Student: The target is a bacterial RNA polymerase sigma factor for the flagellar operon.

Target sequence: MNSLYTAEGVMDKHSLWQRYVPLVRHEALRLQVRLPASVELDDLLQAGGIGLLNAVERYDALQGTAFTTYAVQRIRGAMLDELRSRDWGAAQRATQRA

Starting nanobody, numbered sequentially: QVQLVESGGGLVQAGASLRLSCAASGSLLSSRSHIMGWYRQAPGKQRELVAAITANGRRTNYADSVKGRFTISRDRAKNMVYLQMNSLKPEDTAVYYCNFMLIRVDGSIESWGQGTQVTVSS

Computed backbone of the complex, before any changes:
Amino acid sequence: MNSLYTAEGVMDKHSLWQRYVPLVRHEALRLQVRLPASVELDDLLQAGGIGLLNAVERYDALQGTAFTTYAVQRIRGAMLDELRSRDWGAAQRATQRA
Amino acid sequence: QVQLVESGGGLVQAGASLRLSCAASGSLLSSRSHIMGWYRQAPGKQRELVAAITANGRRTNYADSVKGRFTISRDRAKNMVYLQMNSLKPEDTAVYYCNFMLIRVDGSIESWGQGTQVTVSS
Repeated sequence: MNSLYTAEGVMDKHSLWQRYVPLVRHEALRLQVRLPASVELDDLLQAGGIGLLNAVERYDALQGTAFTTYAVQRIRGAMLDELRSRDWGAAQRATQRA
Repeated sequence: QVQLVESGGGLVQAGASLRLSCAASGSLLSSRSHIMGWYRQAPGKQRELVAAITANGRRTNYADSVKGRFTISRDRAKNMVYLQMNSLKPEDTAVYYCNFMLIRVDGSIESWGQGTQVTVSS
């Protein structure tokens, strides 16, 4: 059995990433509801996936924060960064062509 | 299904450069929600992320130990992912694995390459 020390118990870092991919889905769906139809779910999913990967690699249980709390912040931040870079470009193109 | 074949490993001196290549094939490569990356594992240590890149190439992530020295990139037309490794150090010695992860609303699909050995001598 693979193992790492986390707030949720002992898991391999990569297994932890795989286990918490559903959190990425949840956060992407939650955010998508408030966004224009032009923002595709897959773009949020891949951005959030990078955010979760970063969270798994940097998480330190000895800091006292629960992994899920930490991971949500990293996932949301990554998705918002993706939106900022895309919405700026998309908004400019849509304004010029509409 | 995605198949991954790594190449470019070898034995080099500290300070040298290497470029790893990952040739990917399979129908799932057209998805926009996949992430590809490089992991490494030294003997007796846990596998660790080195670098990752999104399907659209817009976002990357690097381990702190390789920032500024390694660059991940991709050629979408050729389905290649590269890891340019500069200023190599003995602590970079490991087996390097290419990884594909497709993130889906109902789970994930993952593939690994066979690995390529990188050895950096002092």

Tutor: All structures and shifts in binding here come from computation, not measurement.

Student: What does R59Y do in the binder's CDR2?

Tutor: It is predicted to be tolerated, leaving the running best unchanged. The arginine forms a salt bridge with target D81 and rests against A47 and E82. Tyrosine gives up the bridge but meets I50 and hydrogen-bonds to E82 and the backbone of D81 and E82, which may compensate.

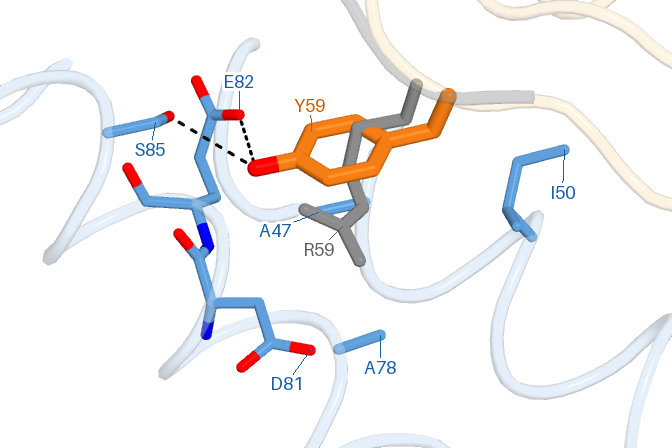
R59Y beside target I50, D81 and E82, with the old side chain gray, the new one orange and target residues blue. In every panel, a dashed line is a polar contact in that particular model; some don't hold up in repeat predictions, and the text doesn't count them.

Student: What about R32Y/I35E in CDR1 together with V105W in CDR3?

Tutor: This mutant is far less likely to bind, by the model, and has no reliable placement. Originally, binder R32 pairs with the target's acidic E40 and D43, I35 lies against target G49 and I50, and V105 against target R25. Losing salt bridges, putting charge on a nonpolar patch or adding bulk could each be responsible.

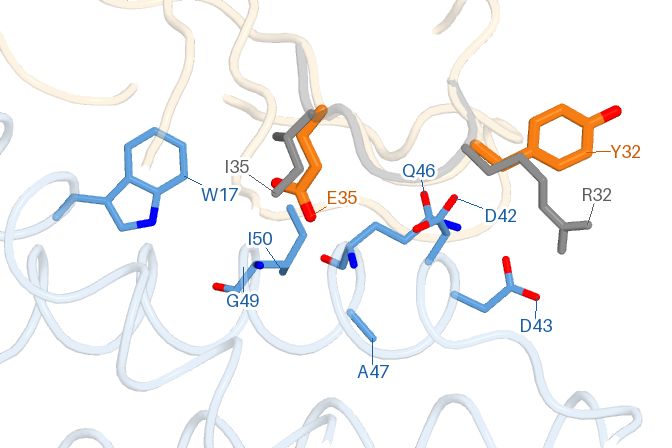
R32Y/I35E, overlaid on the earlier pose, near target D42, D43, G49 and I50.

Student: And I103M in CDR3?

Tutor: It scores level with the running best and is not kept. Isoleucine contacts target V21 and L45; methionine also reaches V24 and G49. Both side chains seem to suit this hydrophobic patch, and the extra reach brings no clear gain.

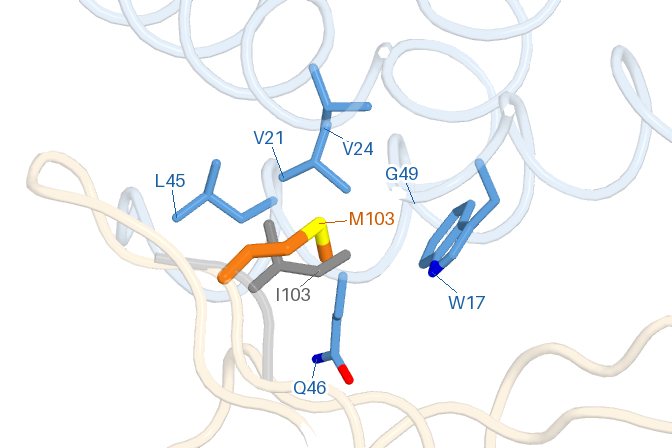
I103M among target V21, V24, L45 and G49.

Student: How does R59N/M101L/E110P fare?

Tutor: It underperforms in silico. The shorter N59 loses the salt bridge to target D81 and only grazes its neighbors. In CDR3, L101 keeps methionine's contact with target W17, while P110 drops glutamate's hydrogen bonds to target H14 and Q18. This mutant alone cannot tell us which change costs the most.

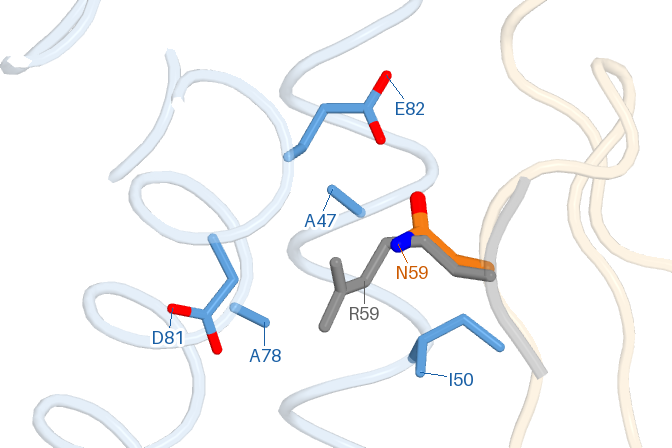
R59N near target A47, I50, D81 and E82.

Student: What happens with N99R, at the base of CDR3?

Tutor: The change is computed to be neutral, so N99 stays. Asparagine only brushes target H14 and W17, whereas arginine hydrogen-bonds to H14 and leans on W17. Those added contacts yield no evident benefit.

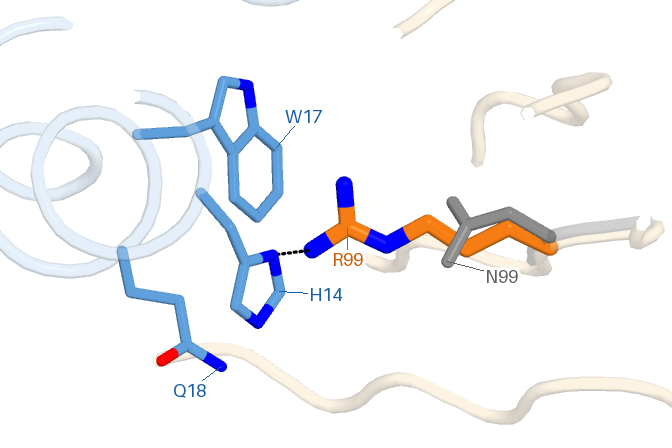
N99R beside target H14, W17 and Q18.

Student: And S108T, farther along that loop?

Tutor: It is predicted to be tolerated, without displacing the running best. Serine has no consistent partner. Threonine, with its extra methyl group, reaches target V21, and binder G107 gains a backbone hydrogen bond to target R25, apparently too little to matter.

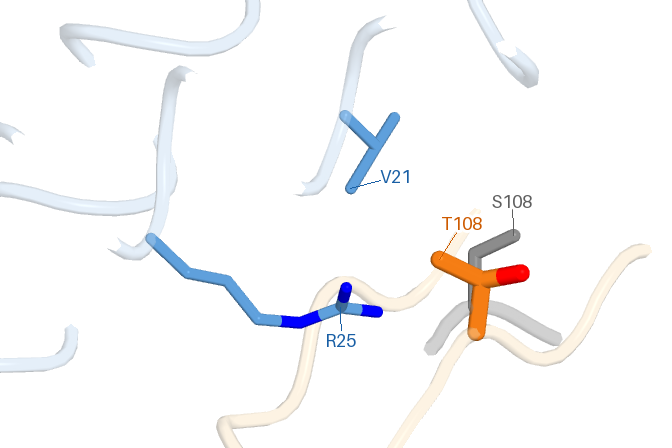
S108T near target V21 and R25.

Student: What does R58M do in the binder's CDR2?

Tutor: It scores about the same and is set aside. The arginine hydrogen-bonds to target S85 but also sits against the positive R86. Methionine makes no lasting contact, so losing an attraction and a repulsion together may even out.

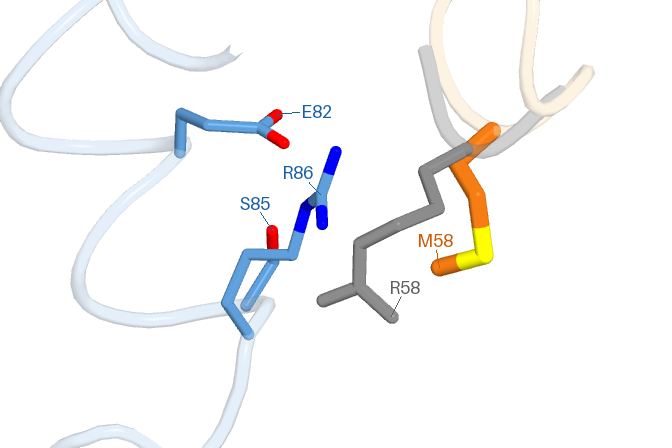
R58M near target E82, S85 and R86.

Student: How about I53T, also in CDR2?

Tutor: By the model, it is no more or less likely to bind, and I53 remains. Either side chain only skims target I50, which suggests this position contributes little directly.

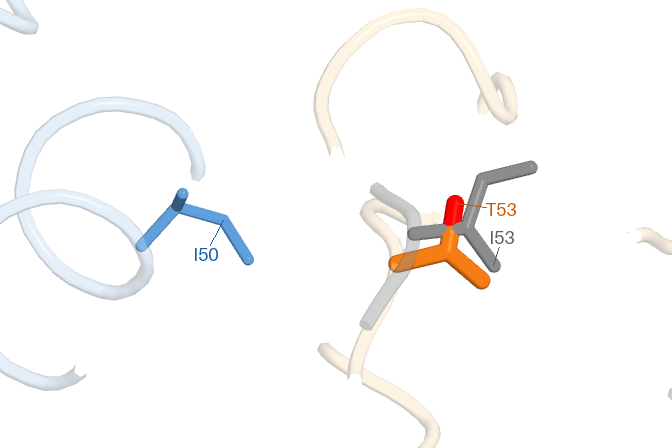
I53T beside target I50.

Student: And L29V in the binder's CDR1?

Tutor: It is predicted to be advantageous and becomes the running best. Neither leucine nor valine holds a contact with the target. Binder V105 newly meets target L41, but it does so in the I53T mutant too, so the contacts don't explain the gain. The smaller side chain might affect how CDR1 settles.

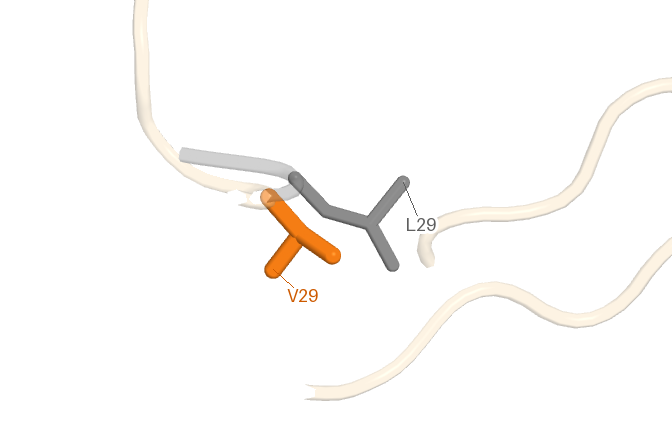
L29V, with no target residue close enough to be drawn.

Student: With V29 in place, what does V105P do?

Tutor: It performs on a par with the running best in silico and is not adopted. Valine touches target L29 and L41 and makes a backbone hydrogen bond to R25. Proline keeps only a faint touch on R25, so those contacts appear dispensable.

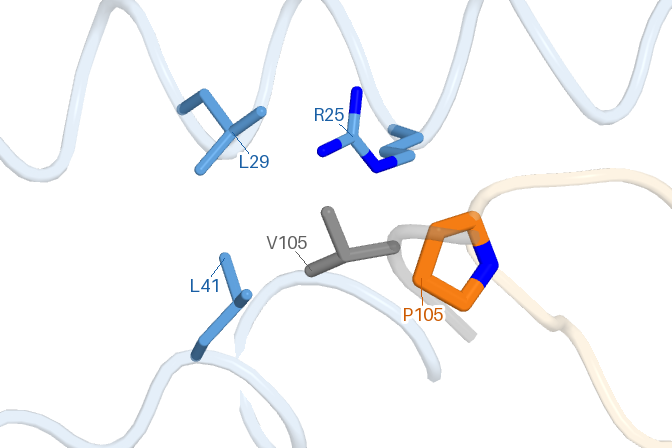
V105P near target R25, L29 and L41.

Student: What about E110P on its own?

Tutor: It is computed to be favorable and joins L29V in the running best. Glutamate's hydrogen bonds to target H14 and Q18 give way to a proline ring resting on both. Elsewhere, binder S33 gains a hydrogen bond to target D42, and binder N56 one to D43. Proline restricts the backbone, perhaps steadying CDR3. The earlier loss with R59N/M101L/E110P may therefore stem from the other changes, though that mutant also lacked V29.

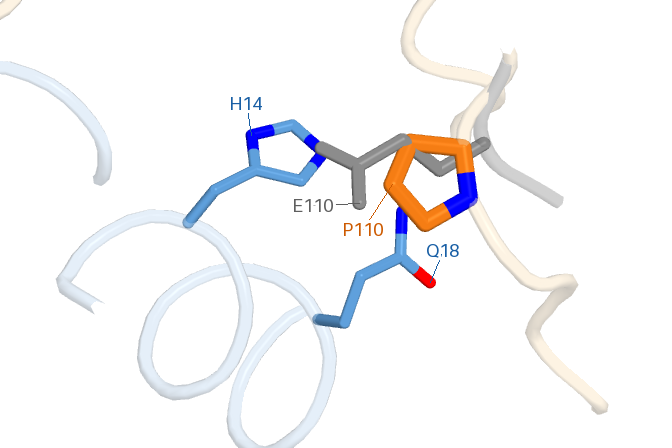
E110P beside target H14 and Q18, with the old binder overlaid on the new pose.

Student: And S31A in CDR1?

Tutor: It scores neither above nor below the running best, so serine stays. Neither residue engages the target consistently, and the hydroxyl seems unimportant.

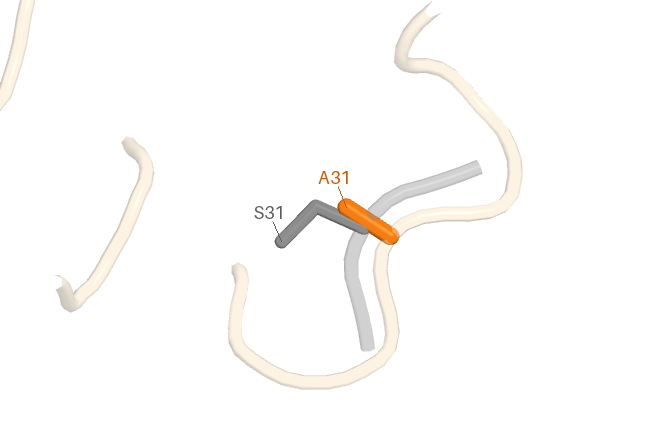
S31A, with no target residue within drawing range.

Student: What does N99Y do?

Tutor: It is predicted to be damaging. Asparagine hardly reaches target H14, while tyrosine lies against W17. However, binder M101 loses its contact with target H14, S33 its hydrogen bond to D42, and R59 its contact with E82. Arginine was tolerated here earlier, so size alone is an unlikely cause; the rigid ring may shift the fit.

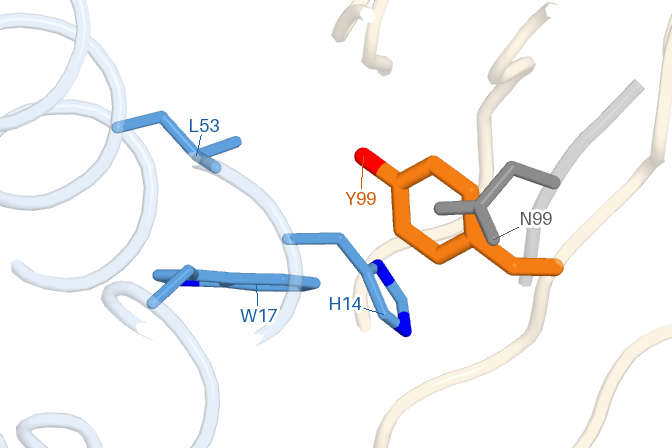
N99Y near target H14, W17 and L53.

Student: How does I35S/N56Q/N61K, spanning CDR1 and CDR2, compare?

Tutor: It scores far below the running best, and the model finds no trustworthy arrangement. In the running best, binder I35 covers target G49 and I50, N56 hydrogen-bonds to target D43 and Q46, and N61 touches target I50 and hydrogen-bonds to N54. Serine offers less nonpolar surface, while the longer glutamine and lysine could misplace the polar contacts. Both mutants that replace I35 lose heavily, but neither isolates it.

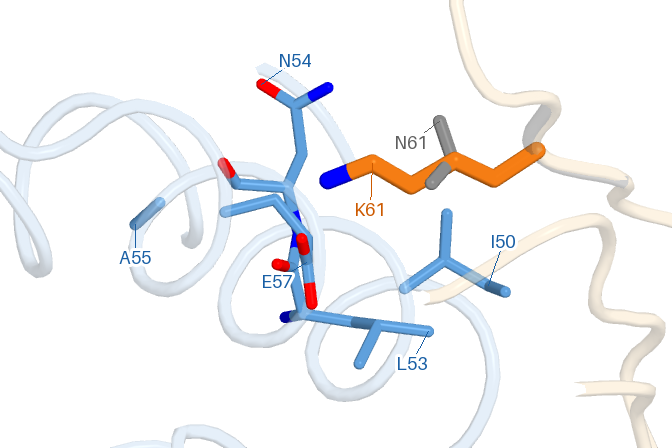
N61K, overlaid on the earlier pose, near target I50, L53, N54 and E57.

Student: What about I103Q/S108I/P110A, all in CDR3?

Tutor: The combination is computed to be strongly unfavorable. Binder I103 lies against target W17 and L45; glutamine leaves both, instead touching V21 and hydrogen-bonding to its backbone. I108 reaches target V21, where serine only brushed Q18, and A110 loses proline's contacts with target H14 and Q18. A polar group on the hydrophobic patch and the missing proline are both plausible causes.

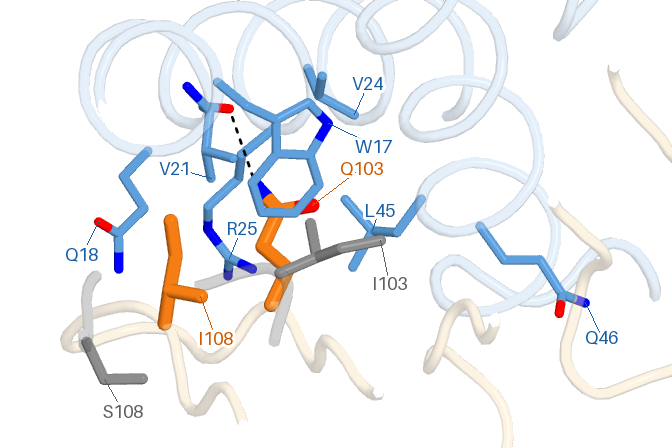
I103Q/S108I near target W17, Q18, V21 and L45.

Student: And R104K in the same loop?

Tutor: It is predicted to be tolerated, with no gain to carry forward. Both side chains are positive and only graze target V21, so the interface changes little.

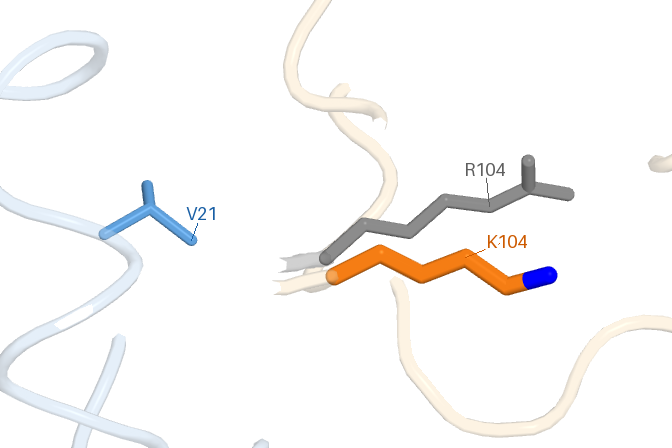
R104K beside target V21.

Student: What comes of V105P/S108H/I109S?

Tutor: It outperforms the running best in silico, and all three changes are kept. P105 rests on target P22, where valine met R25. H108, like the serine before it, only skims target Q18, as does S109, whose isoleucine had no regular partner. Binder I103 adds contacts with target V24 and Q46, so the loop may seat better. V105P alone was neutral in an earlier design, and no single change can take the credit.

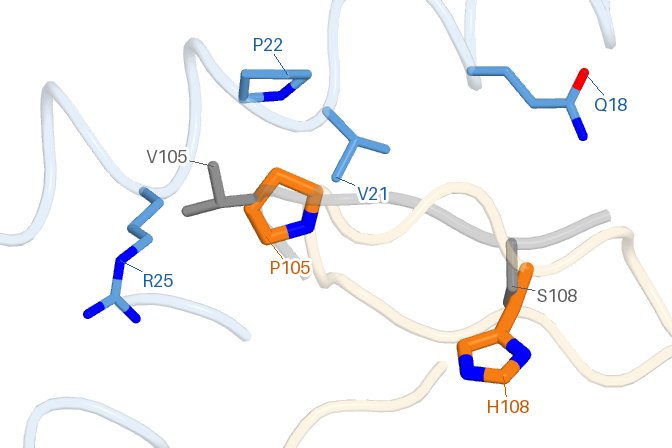
V105P/S108H near target Q18, V21, P22 and R25.

Student: And T54A in CDR2?

Tutor: It scores on a level with the running best, which keeps T54. Alanine preserves threonine's contacts with target Q46 and I50, suggesting that a small side chain suffices without a hydroxyl.

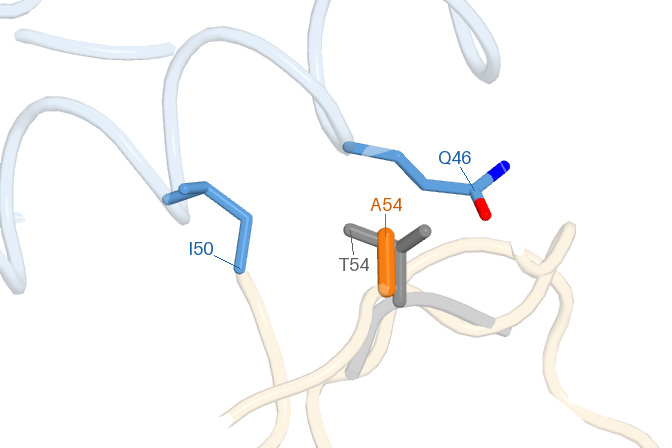
T54A beside target Q46 and I50.

Student: Which design is best overall?

Tutor: The one carrying L29V/V105P/S108H/I109S/E110P. It is far more likely to bind than the starting design, by the model, and its interface is predicted with confidence.

Final sequence: QVQLVESGGGLVQAGASLRLSCAASGSLVSSRSHIMGWYRQAPGKQRELVAAITANGRRTNYADSVKGRFTISRDRAKNMVYLQMNSLKPEDTAVYYCNFMLIRPDGHSPSWGQGTQVTVSS

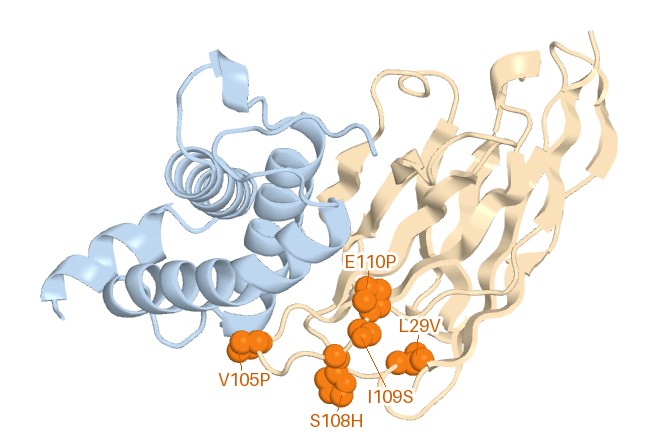
The final complex, with the target pale blue, the binder pale orange and side chains that differ from the start as orange spheres.

Student: So what does this target want from a binder?

Tutor: The predictions favor nonpolar cover for its helical surface at W17, V24, L45, G49, I50 and L53. Binder I35, M101 and I103 supply it, with methionine also acceptable at 103, while framework L49 meets target L53 and W112 meets H14.

Around that surface they favor polar partners: binder R32 for target E40, S33 for D42, N56 for D43, and backbone hydrogen bonds to target Q46. Most of these are inferred from the modelled contacts, not from single changes. Arginine or tyrosine suits binder position 59, near target D81 and E82, and a small residue suits 54. The gains come from valine at binder position 29, proline at 110, and P105, H108 and S109 as a set, possibly through loop shape.

The predictions argue against tyrosine at binder position 99 and, less certainly because the changes come in groups, against polar or charged residues at 35, glutamine at 103, asparagine at 59, and disturbing R32, N56 or N61. Extra contacts alone often leave predicted binding unchanged.